# Tuning a minibinder against Acinetobacter Immunity protein 22

The binder covers a surface of Immunity protein 22 made mostly of loops, where nonpolar side chains lie beside polar groups and exposed backbone.

Target: MQKNDYVSIWGGVLDSHDSLNSYTFNDYSWDGEFVGSSFSKEFEIDFVDDDFIEKDFHNLTSNFEIILDGFSYSDKIKEEIALKGFRLPFPINSIILIYNYSYELDKTTENFTFLCAVPYK

Starting binder, 90 residues: SKERYKMNKLEVDGYEVPLENGETLKSVLIEFDENDIATITVELEDKDGNIFTLEEELPESYSPAIKQMAKRTSAEEFEDFLIELVEALQ

The binder's first helix runs past the target's V13 to D15, T108 to N111 and P89 to P91, and its second helix also reaches the target's P91. All structures and binding effects here come from computation, not experiment. Each mutant is compared with the template, the best binder so far, and every change is in the binder.

## S61A and D80E

S61, in the first helix, grazes the target's F90, while D80, in the second, has no stable partner. The model finds this mutant about as likely to bind, so the template stays. A61 and E80 engage the target no more than their predecessors.

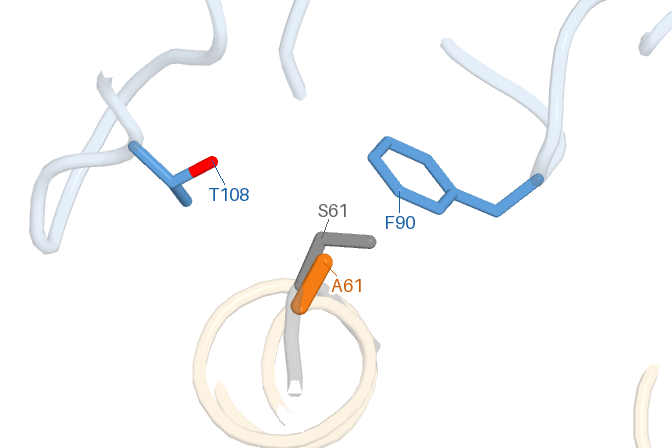
S61A near the target's F90 and T108, with the old side chain gray, the new one orange and target residues blue. Only one of the repeated predictions is pictured each time, with dashes for its possible hydrogen bonds; the text counts only contacts that most of the models share.

## Q68N

Q68, in the first helix, hydrogen-bonds to the target backbone at V13, E110 and N111. With asparagine, binding is predicted to be more likely, and this becomes the template. N68 keeps only the E110 bond and rests against the target's V13. The binder's S61 gains contact with the target's T108, and its P64 with T109 and E110, so the shorter amide may let the helix settle closer.

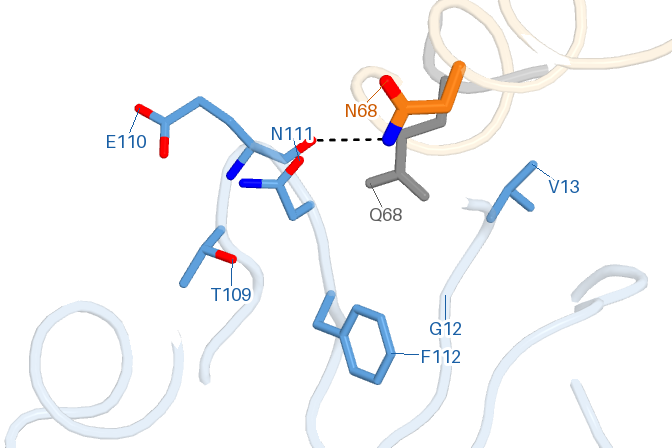
Q68N beside the target's V13, E110 and N111.

## M69A

M69, next along the helix, lies against the target's V13 and P91. The alanine mutant is more likely to bind, by the model, and is carried forward. A69 only brushes V13, but the binder's F81 now reaches the target's L60, and its E84 meets P91 and hydrogen-bonds to S62. Although a couple of other contacts go, removing bulk seems to bring the second helix in.

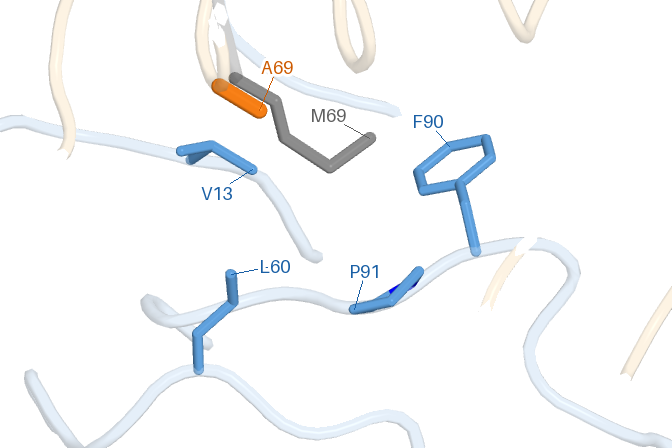
M69A with the target's V13, L60, F90 and P91.

## A65F and E77L

A65, in the first helix, sits against the target's F90, and E77, in the second, skims its L60. Predicted binding becomes far less likely, and both changes are dropped. The model cannot place this mutant reliably. A ring may not fit where alanine already touches the target, but E77L could also be responsible.

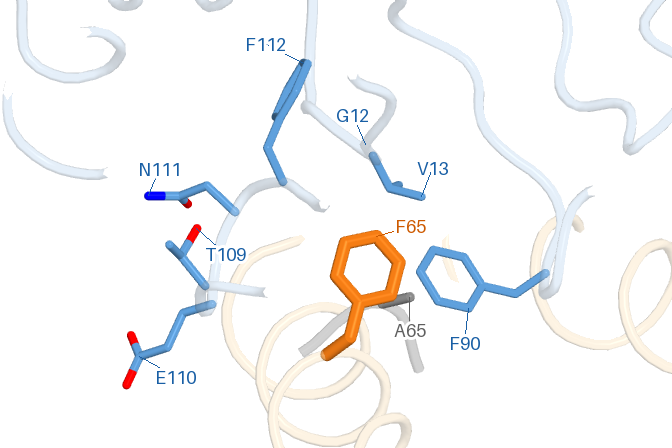
A65F among the target's V13, F90 and T109 to F112.

## S61P and P64K

Both S61 and P64 contact the target's T108, and P64 also meets its E110. The computed chance of binding hardly moves, leaving the template in place. K64 keeps those contacts and forms a salt bridge with E110, while P61 shifts to the target's F90. The binder's Y62 loses its hydrogen bond to the target's P89 backbone, possibly offsetting any gain.

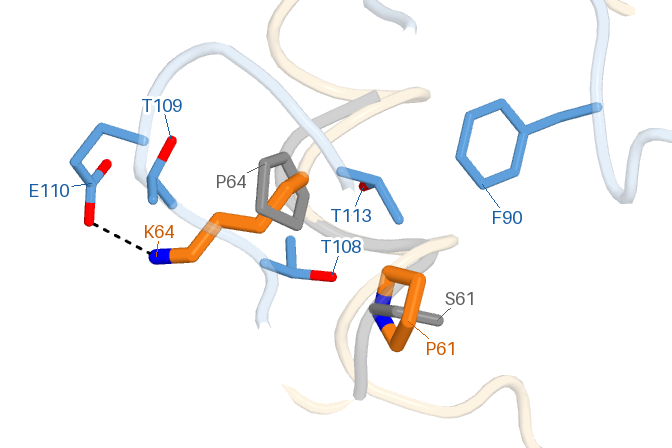
P64K and S61P near the target's F90, T108 and E110.

## S61N and R72F

S61 touches the target's T108. R72, in the first helix, lies along the target's L14 and D15 and hydrogen-bonds to N111 and the V13 backbone. The model makes this pair far less likely to bind, and it is discarded. N61 and F72 keep the packing, but both of arginine's hydrogen bonds vanish. Losing that charged donor is a plausible cause, though S61N may contribute.

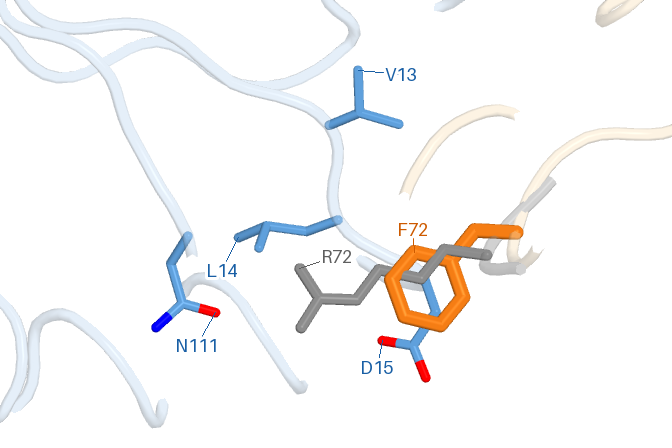
R72F facing the target's V13, L14, D15 and N111.

## P64I and A88M

P64 contacts the target's T108 and E110, and A88, in the second helix, just reaches its P89. Together the changes raise the predicted likelihood of binding, giving a new template. I64 adds the target's T109, and M88 spreads over its S62 and L88 to P91. Methionine probably buries more nonpolar surface, and isoleucine restores a backbone NH to the helix, but their effects cannot be separated.

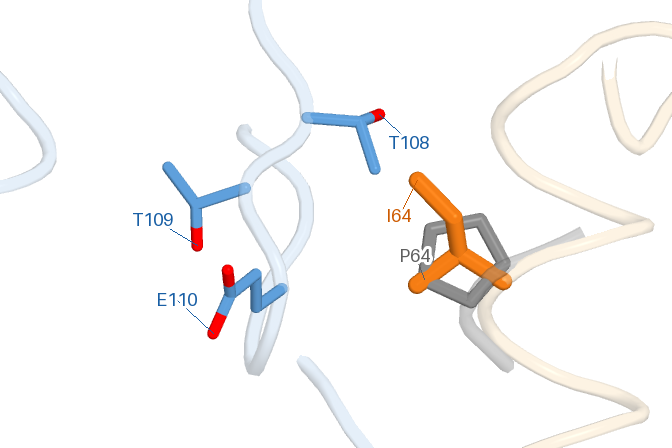
P64I beside the target's T108, T109 and E110.

## S61A

S61 still rests on the target's T108. Alanine leaves the modelled odds of binding essentially unchanged and is not kept. It makes the same contact, suggesting that the serine hydroxyl adds little.

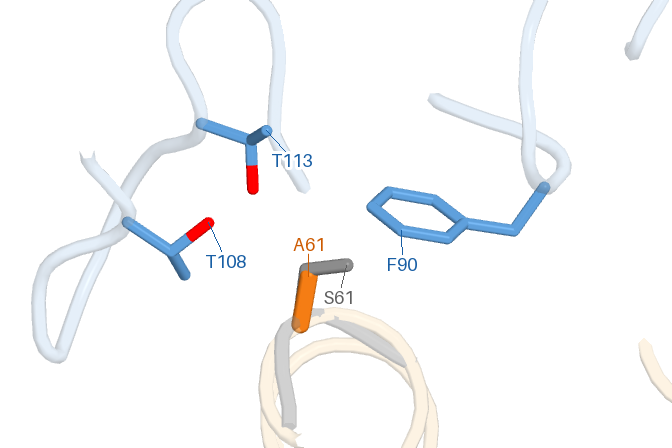
S61A with the target's F90, T108 and T113.

## R72E

R72 bonds to the target's V13 backbone and N111, alongside L14 and D15. With glutamate, the binder is far less likely to bind in the model, so arginine stays. No dependable arrangement of the complex emerges. Glutamate cannot donate those hydrogen bonds and is presumably repelled by the target's D15 and perhaps E110.

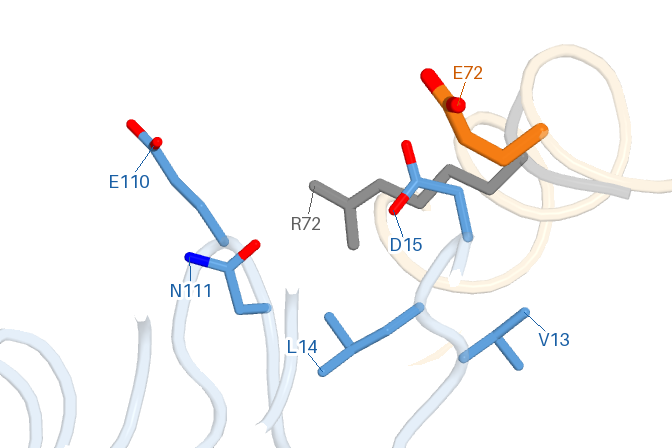
R72E, laid onto the earlier design's pose, near the target's V13, D15, E110 and N111.

## Y62A and E84L

Y62, in the first helix, covers the target's P89 and F90 and bonds to the P89 backbone. E84, in the second, hydrogen-bonds to the target's S62. Binding comes out more likely in the prediction, and the mutant takes over as template. A62 keeps only faint contact, while L84 meets the target's T61 and P91, and the binder's L85 joins it on P91. Nonpolar cover there may outweigh two lost hydrogen bonds, although neither change is tested alone.

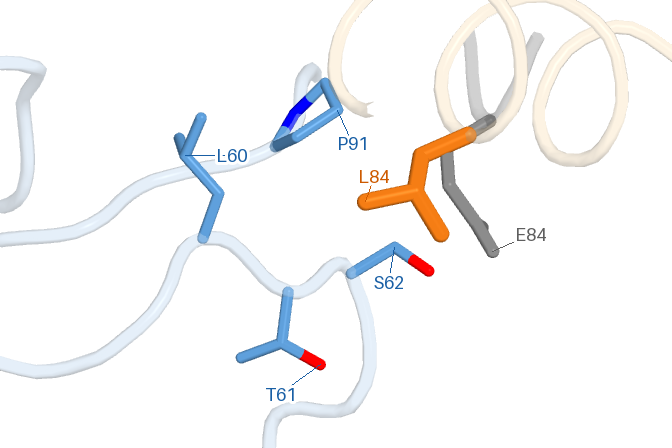
E84L beside the target's L60, T61, S62 and P91.

## E23N

E23 sits in the binder's third strand, with no lasting target contact. The model rates binding about equally likely, and the template stands. N23 has no partner either, which probably explains the indifference.

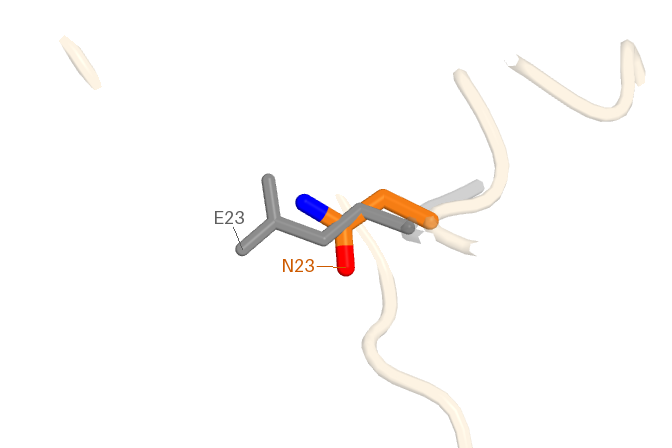
E23N, with no target residue close enough to draw.

## A69M

A69 lightly touches the target's V13. Restoring methionine lowers the computed likelihood of binding, so alanine remains. M69 presses against V13, but the binder's I64 loses the target's E110, and its R72 loses L14 and D15. Despite some added contact with the target's F90, the bulk appears to unseat the first helix.

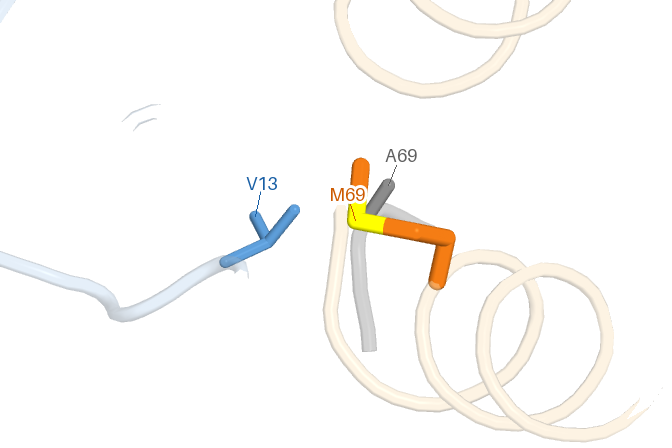
A69M next to the target's V13.

## S61N and L84Y

S61 lies against the target's T108, and L84 against its T61 and P91. This mutant is predicted to be less likely to bind and is set aside. N61 adds the target's F90, while Y84 contacts its S62, F90 and P91 and bonds to its L88 backbone. However, the binder's L85 and M88 lose contacts. Tyrosine may crowd these neighbors, though a cost from S61N cannot be excluded.

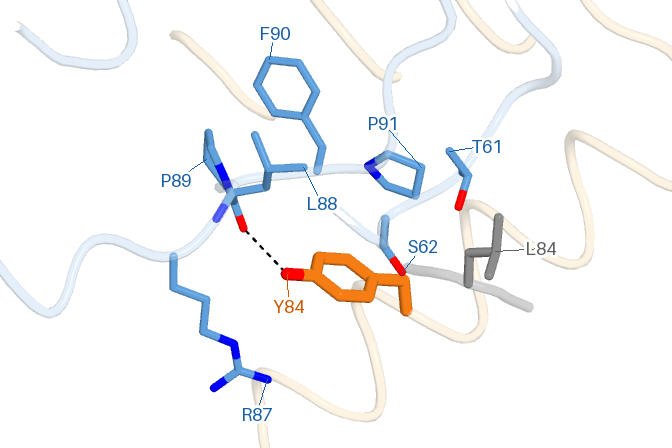
L84Y among the target's T61, S62 and L88 to P91.

## R72K

R72 spans the target's V13 to D15 and N111. By the model, lysine is about as likely to support binding, and the template is retained. K72 keeps only the N111 hydrogen bond, while the binder's N68 switches from the target's E110 backbone to that of V13. Given the phenylalanine and glutamate results, a positively charged donor seems to be what counts.

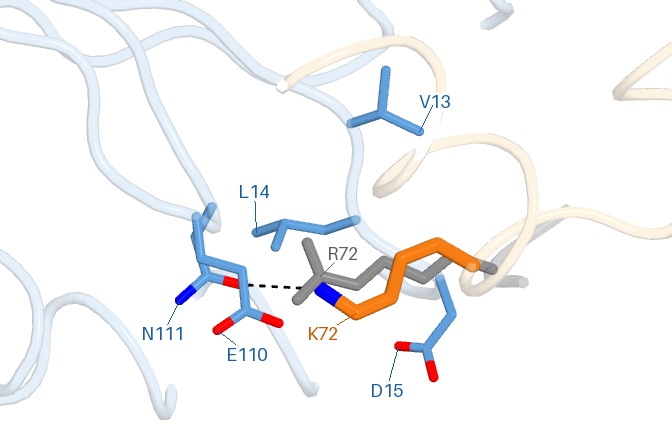
R72K near the target's V13, D15 and N111.

## D80E

D80 has no consistent contact with the target. Lengthening it makes no real difference to the predicted chance of binding, so aspartate stays. E80 keeps the charge and also finds no partner.

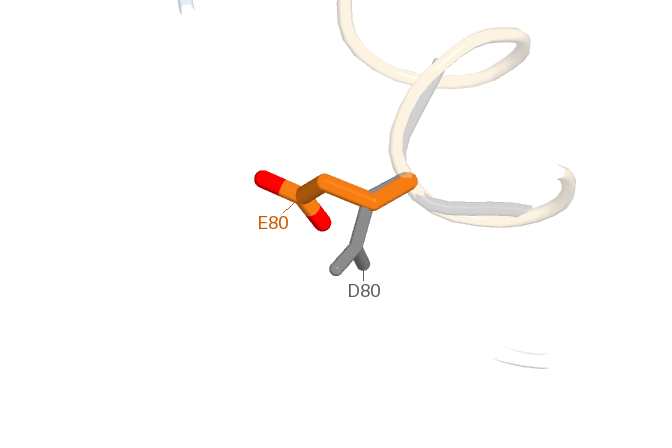
D80E, with no target residue near enough to show.

## T73L

T73, in the loop after the first helix, grazes the target's V13, L60 and N93. Binding is neither more nor less likely in the model, and the change is not adopted. L73 meets V13 more firmly, and the binder's A62 gains the target's F90. The contacts do not explain why this brings no benefit.

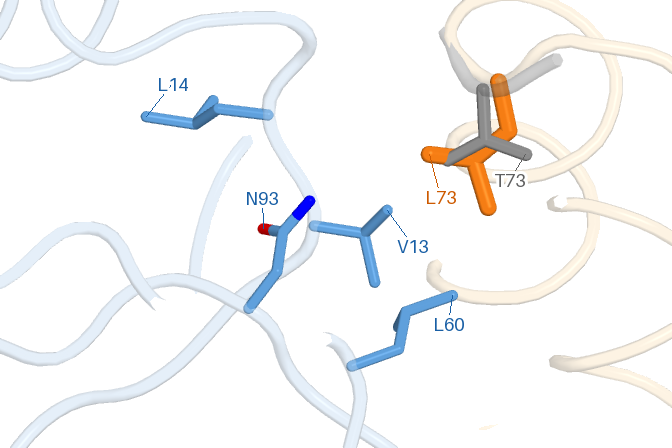
T73L with the target's V13, L14, L60 and N93.

## R72K and D80E

R72 bonds to the target's V13 backbone and N111, while D80 is unengaged. Combined, the changes leave the computed likelihood of binding about level, and neither is kept. K72 again holds N111, the binder's N68 again switches to V13, and E80 merely brushes the target's L60. Both changes preserve charge, which may be why they are tolerated.

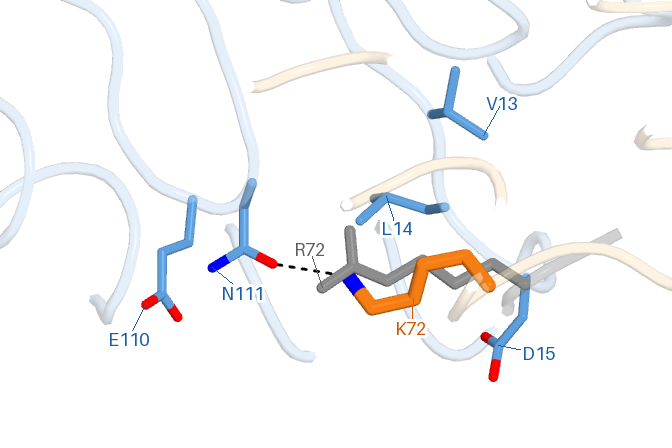
R72K beside the target's V13, D15, E110 and N111.

## M88F

The binder's M88 lies across the target's S62, L88, F90 and P91. Phenylalanine makes binding less likely, according to the model, so methionine remains. F88 gives up that patch and touches the target's R87 instead. A rigid ring probably cannot follow the surface as a flexible chain does.

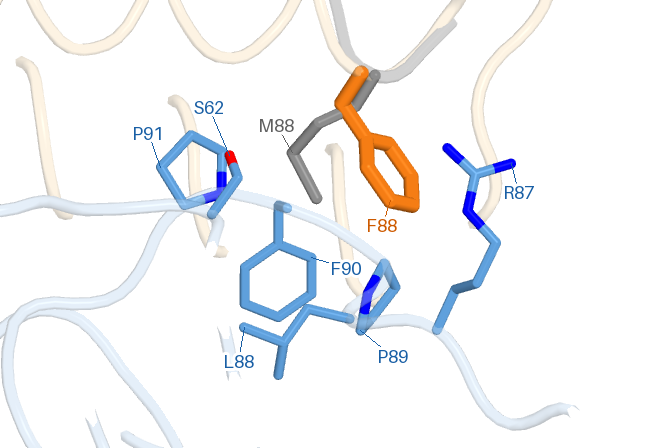
M88F near the target's S62 and R87 to P91.

## A69I

A69 makes only glancing contact with the target's V13. The predicted chance of binding falls with isoleucine, and the template holds. I69 meets the target's V13 and F90, but the binder's S61 loses the target's T108, its I64 loses E110, and its N68 moves its backbone bond from E110 to T109. As with methionine, extra bulk seems to shift the helix.

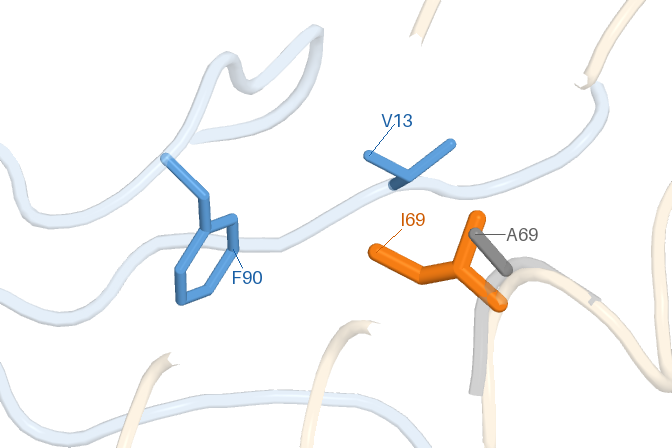
A69I by the target's V13 and F90, with the old binder laid onto the new pose.

## What this target wants

The best design carries Y62A, P64I, Q68N, M69A, E84L and A88M. The model places it confidently and finds it far more likely to bind than the starting binder.

Final binder: SKERYKMNKLEVDGYEVPLENGETLKSVLIEFDENDIATITVELEDKDGNIFTLEEELPESASIAIKNAAKRTSAEEFEDFLILLVEMLQ

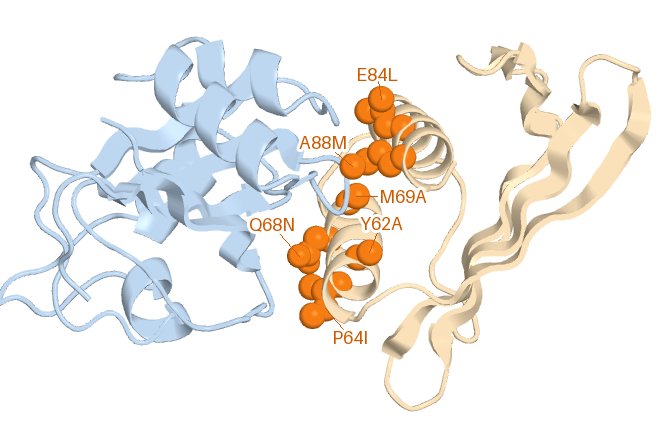
The final complex, with the target pale blue, the binder pale orange and side chains that differ from the start as orange spheres.

The predictions favor nonpolar cover around the target's F90 and P91, supplied by the binder's A65, F81, L84, L85 and M88. Flexible methionine suits binder position 88 better than phenylalanine. The binder's I64 covers the target's T108 and E110, although it, L84 and A62 were each introduced with a second change.

On the polar side, they favor a short amide at binder position 68, bonding to target backbone, and arginine or lysine at 72, reaching the target's N111 near D15. Binder position 69 does best small, with alanine ahead of methionine and isoleucine.

The clearest things to avoid are negative charge at 72 and bulk at 69. Aromatic rings at 65, 72 and 84 are also suspect, though each was tried only in a pair. In these predictions, more contacts or hydrogen bonds do not reliably help, and what seems to matter is letting both helices sit well together.